User: The target is the DUF461 domain containing protein from Laribacter hongkongensis.

Target sequence: MDIFCFLLIGDFSTKANVGSIRVFDGWAWSTHDHQYGSMGFVTLSTDETMILVEANSPLVSRIEMHENFIDAYGRRGMRRLNKVKLIPKQPFVMNQNGVHLMLVGVRSKLKRGDQLPLTLVFDIDGKIKSVHTQLQIKAP

Starting binder: MNPFFFLYVKNADDPEQPEARIMAIWLSNPGDPGALEDAKEIAREVAKDPRFREAAERALRVLESV

This is the structural model for those sequences.
């Protein structure tokens, strides 16, 4: 068989994927004038156990990890997370009902169609590794 | 008023966090009128605290315009 055809059958997505960390489907809400807070989301997949310990962007004062919860009485709430554990071969999907990136102090209006640079920092058995990506801005 | 959302916003570490936390109440469910009203109600209560009044009022003005 043609080597070129064999390569086309292979999984071309996995090594964007250099290393064990894959980041995709990044997006965030656009902002109104005078709105300095927003939310962002990514999907993460790994081949080994690791901890997401930090997120940052040069266009935002700080990024925090937060999660939604529902208490025993059905009341919705939110709380800050200091870290998120990733399990091998189990995609971690950030979404509006779960974990999100809280964007604090957005330095300039985020417009639909913009991209926000994002750095994610992981702890893999004590070693720190950073991944750079973008969040696609969409309107609420 | 949801007391979890109130404490969530009041536990902010700096003046910028209250606005972002209020916005998150809405942005978790932006199509839900209840989420928008919850965020507004929290912003009004948080604005009573001088530490966070400016941020809470800024958030409220945005929420009232959506």
């Amino acid at each position: 068989m043609d080597i070129f055809c064999f390569l086309l059958i292979g999984d071309f997505s996995t090594k964007a994927n250099v290393g064990s960390i894959r980041v995709f489907d990044g997006w965030a809400w656009s902002t109104h004038d005078h709105q300095y807070g927003s939310m962002g989301f990514v999907t993460l997949s790994t081949d080994e156990t690791m901890i997401l310990v930090e997120a940052n962007s040069p266009l935002v004062s700080r990024i925090e990890m937060h999660e939604n919860f529902i208490d025993a009485y059905g009341r919705r709430g939110m709380r800050r997370l200091n870290k998120v554990k990733l399990i091998p071969k189990q995609p971690f999907v950030m979404n509006q009902n779960g974990v999100h990136l809280m964007l604090v102090g957005v330095r300039s209006k985020l417009k639909r169609g913009d991209q926000l640079p994002l750095t994610l920092v992981f702890d893999i058995d004590g070693k720190i590794k950073s991944v750079h990506t973008q969040l696609q801005i969409k309107a609420p | 008023m949801n007391p979890f959302f109130f404490l969530y916003v009041k536990n902010a570490d700096d003046p910028e966090q209250p606005e972002a936390r209020i916005m998150a109440i809405w942005l978790s469910n932006p199509g839900d009128p209840g989420a928008l009203e919850d965020a507004k109600e929290i912003a009004r209560e948080v604005a009573k605290d001088p530490r966070f009044r400016e941020a809470a009022e800024r958030a409220l003005r945005v929420l009232e315009s959506v």

Advisor: All structures and binding effects discussed here are computed predictions, not measurements.

User: With the starting binder as the reference, what do D14M and V62A do? D14 forms a salt bridge with target R62, and V62 rests against target H32 and Q35.

Advisor: They are predicted to weaken binding greatly. M14 finds no steady partner, A62 only grazes target H32, and binder V66 loses that histidine too. Either the missing charge pair or the reduced packing could be responsible.

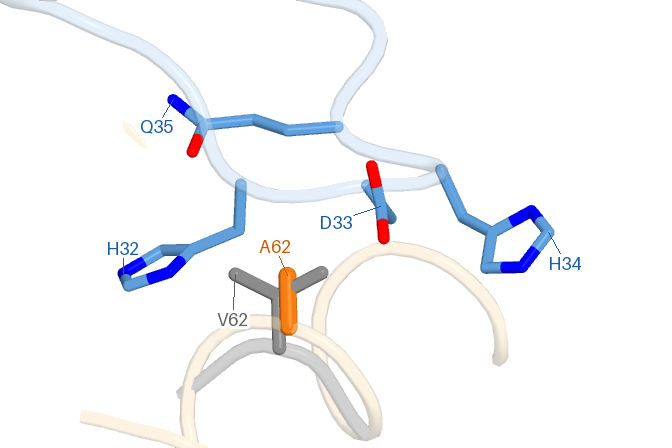
V62A near target H32 and Q35, with the old side chain gray, the new one orange and target residues blue. Only one of the repeated predictions is pictured each time, with dashes for its possible hydrogen bonds; the text counts only contacts that most of the models share.

User: What about P3K, A24P and R58N? P3 brushes target R75, A24 sits against target M39 and M78, and R58 lies on target Y36.

Advisor: The calculation strongly disfavors this variant and cannot place it reliably. Proline lacks the backbone NH that helices use for hydrogen bonding, so P24 may disrupt helix 2, though its effect is not isolated.

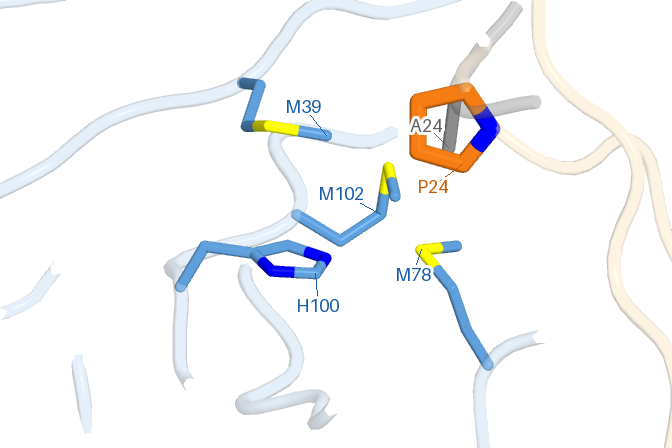
A24P beside target M39, M78 and M102.

User: Suppose the changes are A24S, L27F and V62M. A24 and V62 have the contacts already described. L27 nestles among target W29, S38, M39 and P140, with backbone hydrogen bonds to target W29 and Q96.

Advisor: Binding is predicted to be severely impaired. No dependable bound arrangement emerges. A polar serine among methionines, or extra bulk at either other site, might fit poorly.

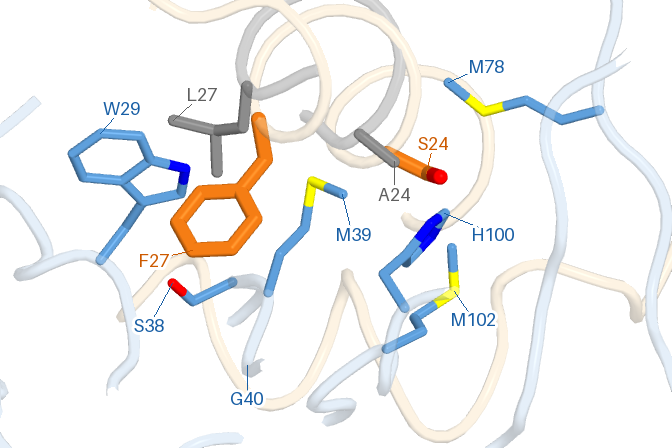
L27F and A24S near target W29, M39 and M78, with the variant laid onto the reference pose.

User: How do L27M and R58D fare? They replace that same leucine and the arginine lying on target Y36.

Advisor: The pair is predicted to be highly deleterious, and its placement is uncertain. Flexible methionine may fill the site less well than branched leucine, or aspartate may be too short to cover the tyrosine.

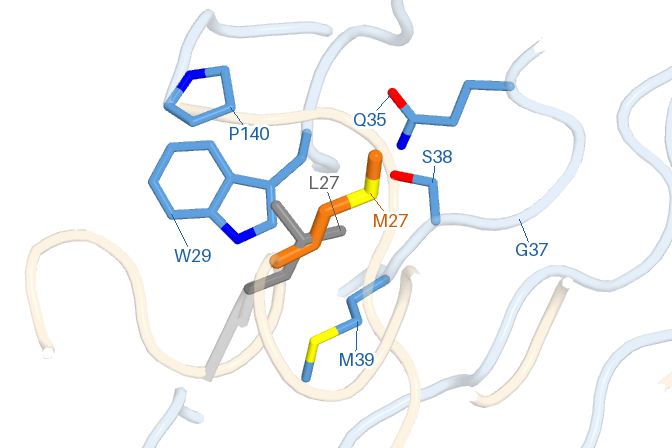
L27M near target W29, M39 and P140, overlaid on the reference pose.

User: And Q17R with E19L, in helix 2? Q17 hydrogen-bonds to target E64. E19 leans on target Y36 and hydrogen-bonds to the target backbone at Y36 and G37.

Advisor: These are predicted to weaken binding sharply. R17 pairs with target E64 but approaches the like charges of target R62 and R80. L19 keeps the packing without the hydrogen bonds, and binder N2 and F4 lose some of their original contacts. Repulsion and lost hydrogen bonds are both plausible costs.

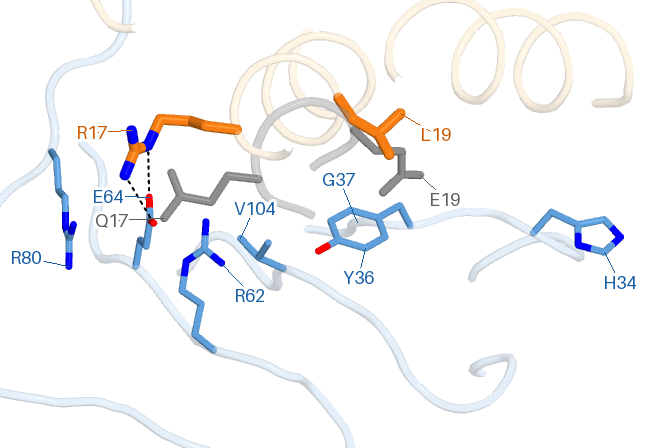
Q17R and E19L with target Y36, G37, R62, E64 and R80.

User: What if E16D and Q17N shorten two neighbors? E16 skims target S61, V104 and G105, while Q17 has its bond to target E64.

Advisor: The combination is predicted to be neutral, so the reference stays. D16 has no stable contact, and N17 gives up the hydrogen bond, only brushing target Y36 and R62. The contacts do not show why this is tolerated.

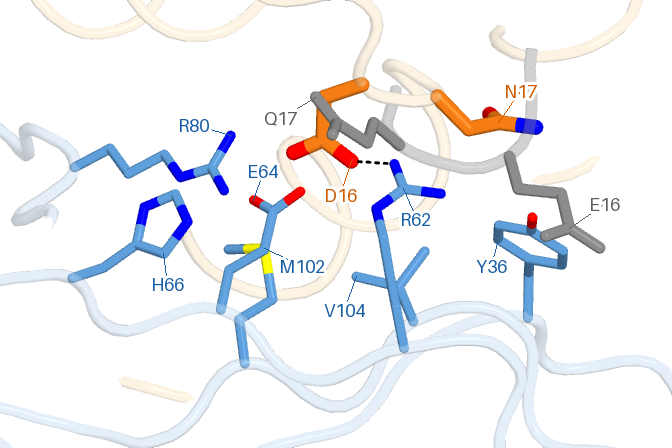
Q17N and E16D near target Y36, R62, E64 and V104.

User: What about Q17N alone, again replacing the partner of target E64?

Advisor: On its own it is heavily disfavored by the calculation, with no trustworthy placement. Asparagine may be too short to reach the glutamate. E16D apparently offsets the damage in the previous variant, for reasons that remain unclear.

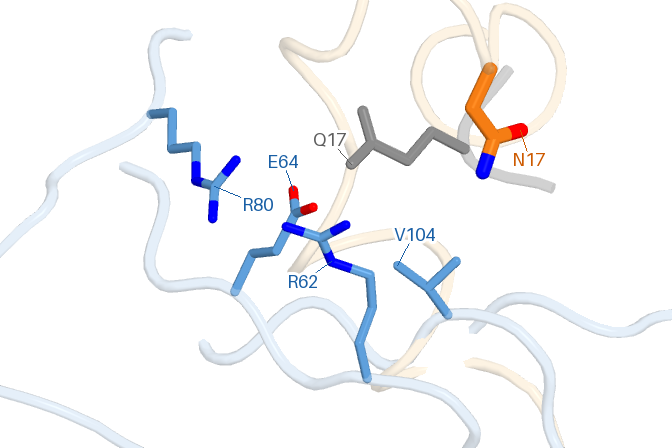
Q17N near target R62, E64 and R80, superimposed on the reference pose.

User: Consider D13E and E16L. D13, in a loop, makes a salt bridge with target R80, and E16 has only its glancing contacts around target V104.

Advisor: Together they are predicted to improve binding, and this variant becomes the reference. E13 keeps the salt bridge, while L16 just grazes target V104. Removing a charge beside that valine might help, but the contacts offer no clear explanation.

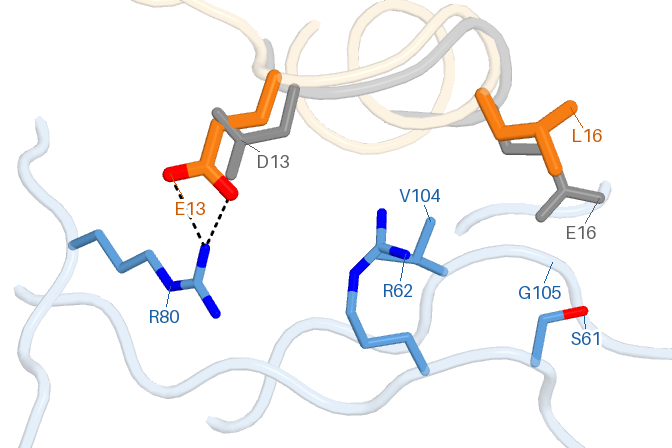
E16L and D13E with target R80, V104 and G105.

User: What do A24V and S28A do? A24 meets target M39 and M78, and the backbone of S28 hydrogen-bonds to target Q96.

Advisor: Predicted binding is essentially unchanged, and neither change is kept. V24 additionally reaches target M102, and A28 retains the backbone bond, which needs no hydroxyl. There seems to be room for a slightly larger nonpolar residue at position 24.

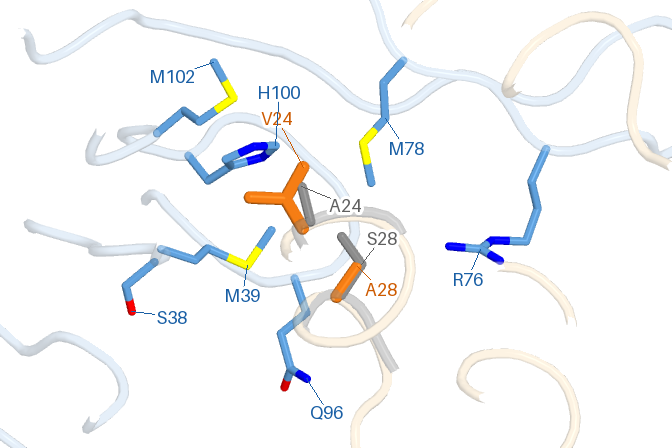
A24V and S28A near target M39, M78, Q96 and M102.

User: How about Q17E, E19P and L27F? Q17 contacts target R62 and E64, E19 bonds to target Y36 and G37, and L27 fills its site by target W29.

Advisor: This set is predicted to be strongly deleterious. E17 pairs with target R62 but sits near negative E64, and P19 lacks the hydrogen bonds. F27 trades target S38 and P140 for Q35, while binder A24 and W26 lose packing. Helix 2 probably seats less well, despite new contacts from binder L16 and N29.

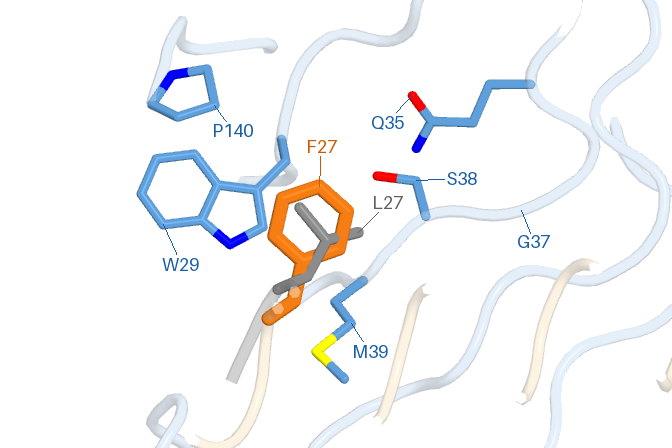
L27F among target W29, Q35, S38, M39 and P140.

User: Take Y8P, E19A and I25E. Y8 hydrogen-bonds to target H66 and lies against target M78 and M102. E19 holds the target backbone, and the backbone of I25 bonds to target R76.

Advisor: The calculation disfavors them by a wide margin. The binder shifts, P8 has no lasting contact, A19 loses the hydrogen bonds, and binder N2 and F4 shed contacts. E25 gains a salt bridge with target R76, apparently too little to offset those losses and a proline in helix 1.

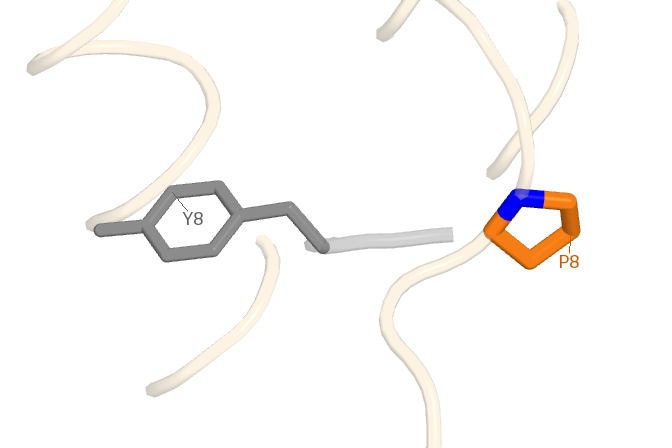
Y8P, with the reference binder laid onto the new pose and no target residue near enough to draw.

User: What does F5L do? F5, in helix 1, covers target R76, G77 and M78.

Advisor: It is predicted to strengthen binding and joins the reference. L5 still lies against target R76 and G77, and binder S28 gains a hydrogen bond to target N68. The smaller side chain may let the binder settle better against this strand.

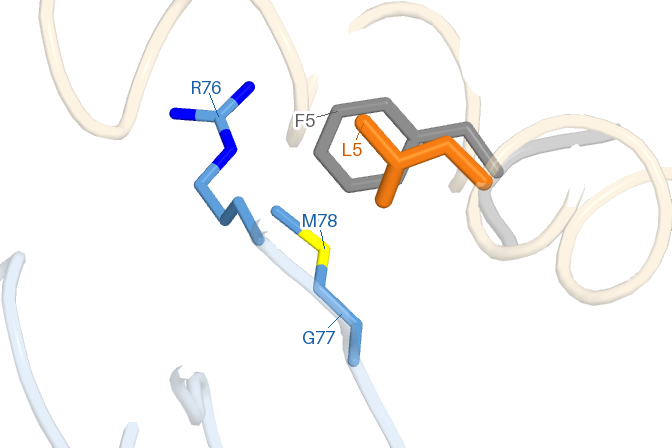
F5L against target R76, G77 and M78.

User: And Y8W with M23L? Y8 now touches target M78 and R79 while bonding to target H66. M23 rests on target Q35 and G37.

Advisor: The pair is predicted to impair binding. W8 keeps the hydrogen bond but swaps target R79 for M102, and L23 retains its partners. Salt bridges appear elsewhere, yet binder E19, A24 and P30 each lose a contact. The larger ring may nudge helix 2 out of place, although L23 could also contribute.

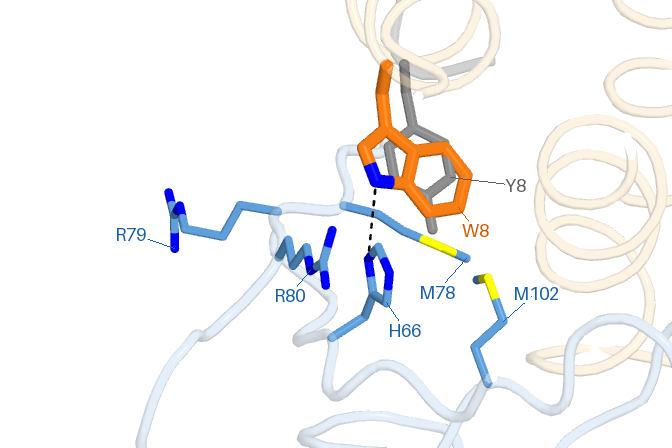
Y8W beside target H66, M78, R79 and M102.

User: What happens with P3I, F4R and R21K? P3 grazes target R75, F4 lies on target D71 and R75, and R21 leans on target M102.

Advisor: This variant is favored by the calculation, so all three changes enter the reference. R4 forms a salt bridge with target D71 and lies along target F69 and G77, while I3 and K21 keep the earlier contacts. Arginine's mix of charge and a long packing surface is a plausible reason, but no variant tests it alone.

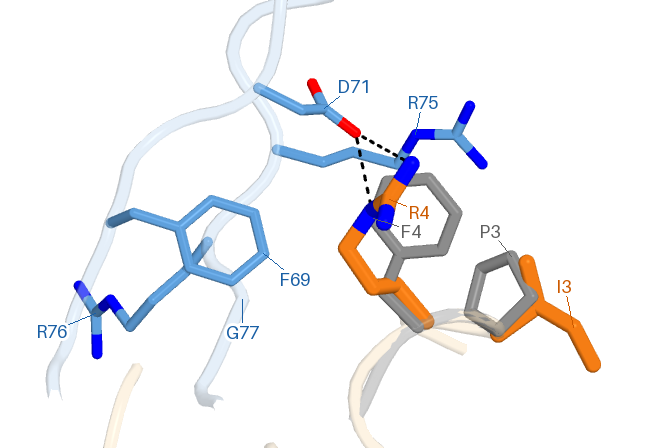
F4R and P3I with target F69, D71, R75 and G77.

User: What about N11G and V66I? N11 is a loop residue with no steady target contact, and V66, at the binder's end, touches target H32.

Advisor: Binding is predicted to weaken greatly. G11 stays free, I66 still meets the histidine, and binder R58 gains target H34. However, binder N2 loses its bond to the backbone of target R76, and R4 leaves target G77. Glycine might loosen the loop after helix 1, though the contacts hardly explain so large an effect.

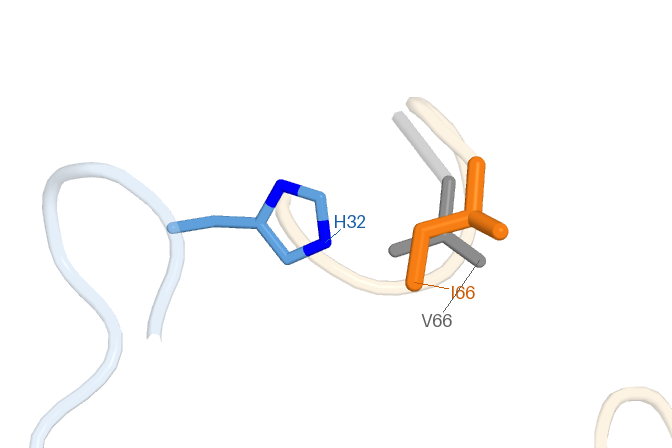
V66I next to target H32.

User: Suppose R4L, I25E and N29S come together. R4 pairs with target D71, I25 skims target R76 and M78, and N29 brushes target R76 and Q96.

Advisor: They are predicted to be very deleterious, and no reliable complex results. Leucine cannot make the salt bridge, which may matter. I25E appears in two strongly disfavored variants, but never alone.

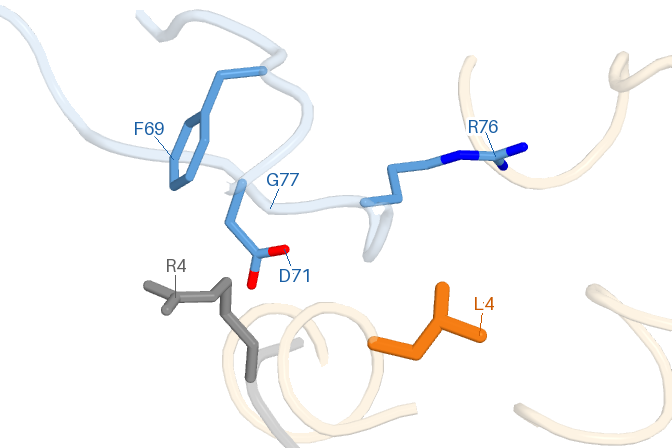
R4L near target F69, D71 and G77, with the variant placed on the reference pose.

User: What does A35L do? A35, in helix 3, makes only slight contact with target R76.

Advisor: The change is predicted to be neutral and is not carried forward. L35 lies more fully against that arginine, and binder R58 picks up target H34. This added packing seems to be worth little.

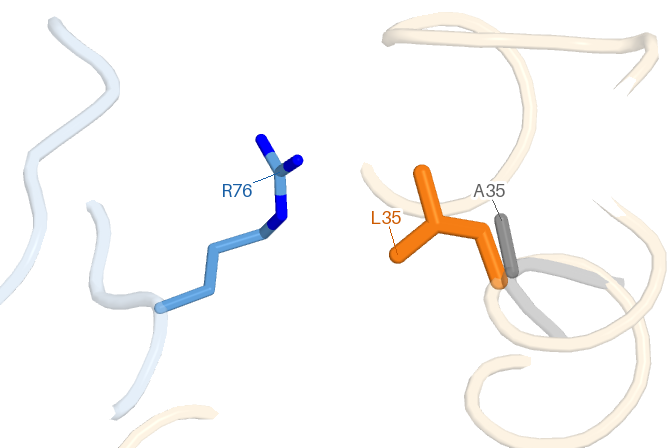
A35L beside target R76.

User: And L5Y? In the reference, L5 sits against target R76, G77 and M78.

Advisor: The calculation disfavors it. Y5 keeps target R76 and G77 but not M78. Although binder E13 and L16 gain contacts, R4 loses packing and Y8 loses its bond to target H66. Since leucine also outperforms phenylalanine, an aromatic ring is probably too bulky here.

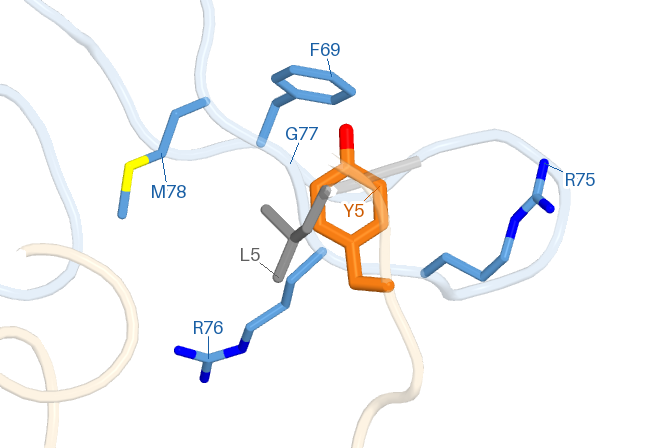
L5Y near target R76, G77 and M78, with the reference binder laid onto the new pose.

User: Which design comes out best overall?

Advisor: It is the reference carrying P3I, F4R, F5L, D13E, E16L and K21 from R21K. It is predicted to bind far better than the starting design, with a confidently modelled interface.

Final binder: MNIRLFLYVKNAEDPLQPEAKIMAIWLSNPGDPGALEDAKEIAREVAKDPRFREAAERALRVLESV

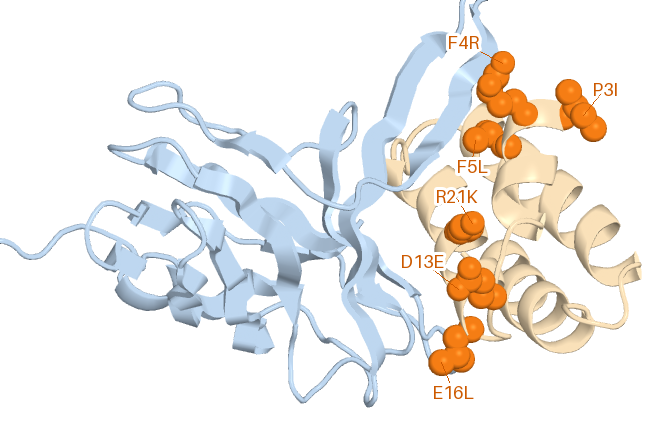
The whole final complex, with the target pale blue, the binder pale orange and side chains that differ from the start as orange spheres.

User: What does this target want from a binder?

Advisor: The predictions favor a helix 2 that lays compact nonpolar side chains on the target's methionine-rich strands. Binder A20 meets target M102 and V104, A24 meets target M39 and M78, and L27 fits by target W29 and P140. Polar anchors accompany them: binder Q17 bonds to target E64, E19 to the target backbone at Y36 and G37, and S28 to target N68.

In helix 1, the calculation prefers leucine to an aromatic ring at position 5. The best design also has R4 facing target D71 and Y8 bonding to target H66. Around this core, binder D14 pairs with target R62, while R58, V62 and V66 cover the target loop from H32 to Y36.

The predictions argue against shortening Q17 alone or, less directly, charging it between the target's opposite charges. Other things to avoid, on evidence from combined changes only, are new prolines in the helices, replacing Y8 or L27, and removing the acidic groups of D14 or E19. Extra contacts are not enough by themselves, especially when existing anchors are lost in exchange.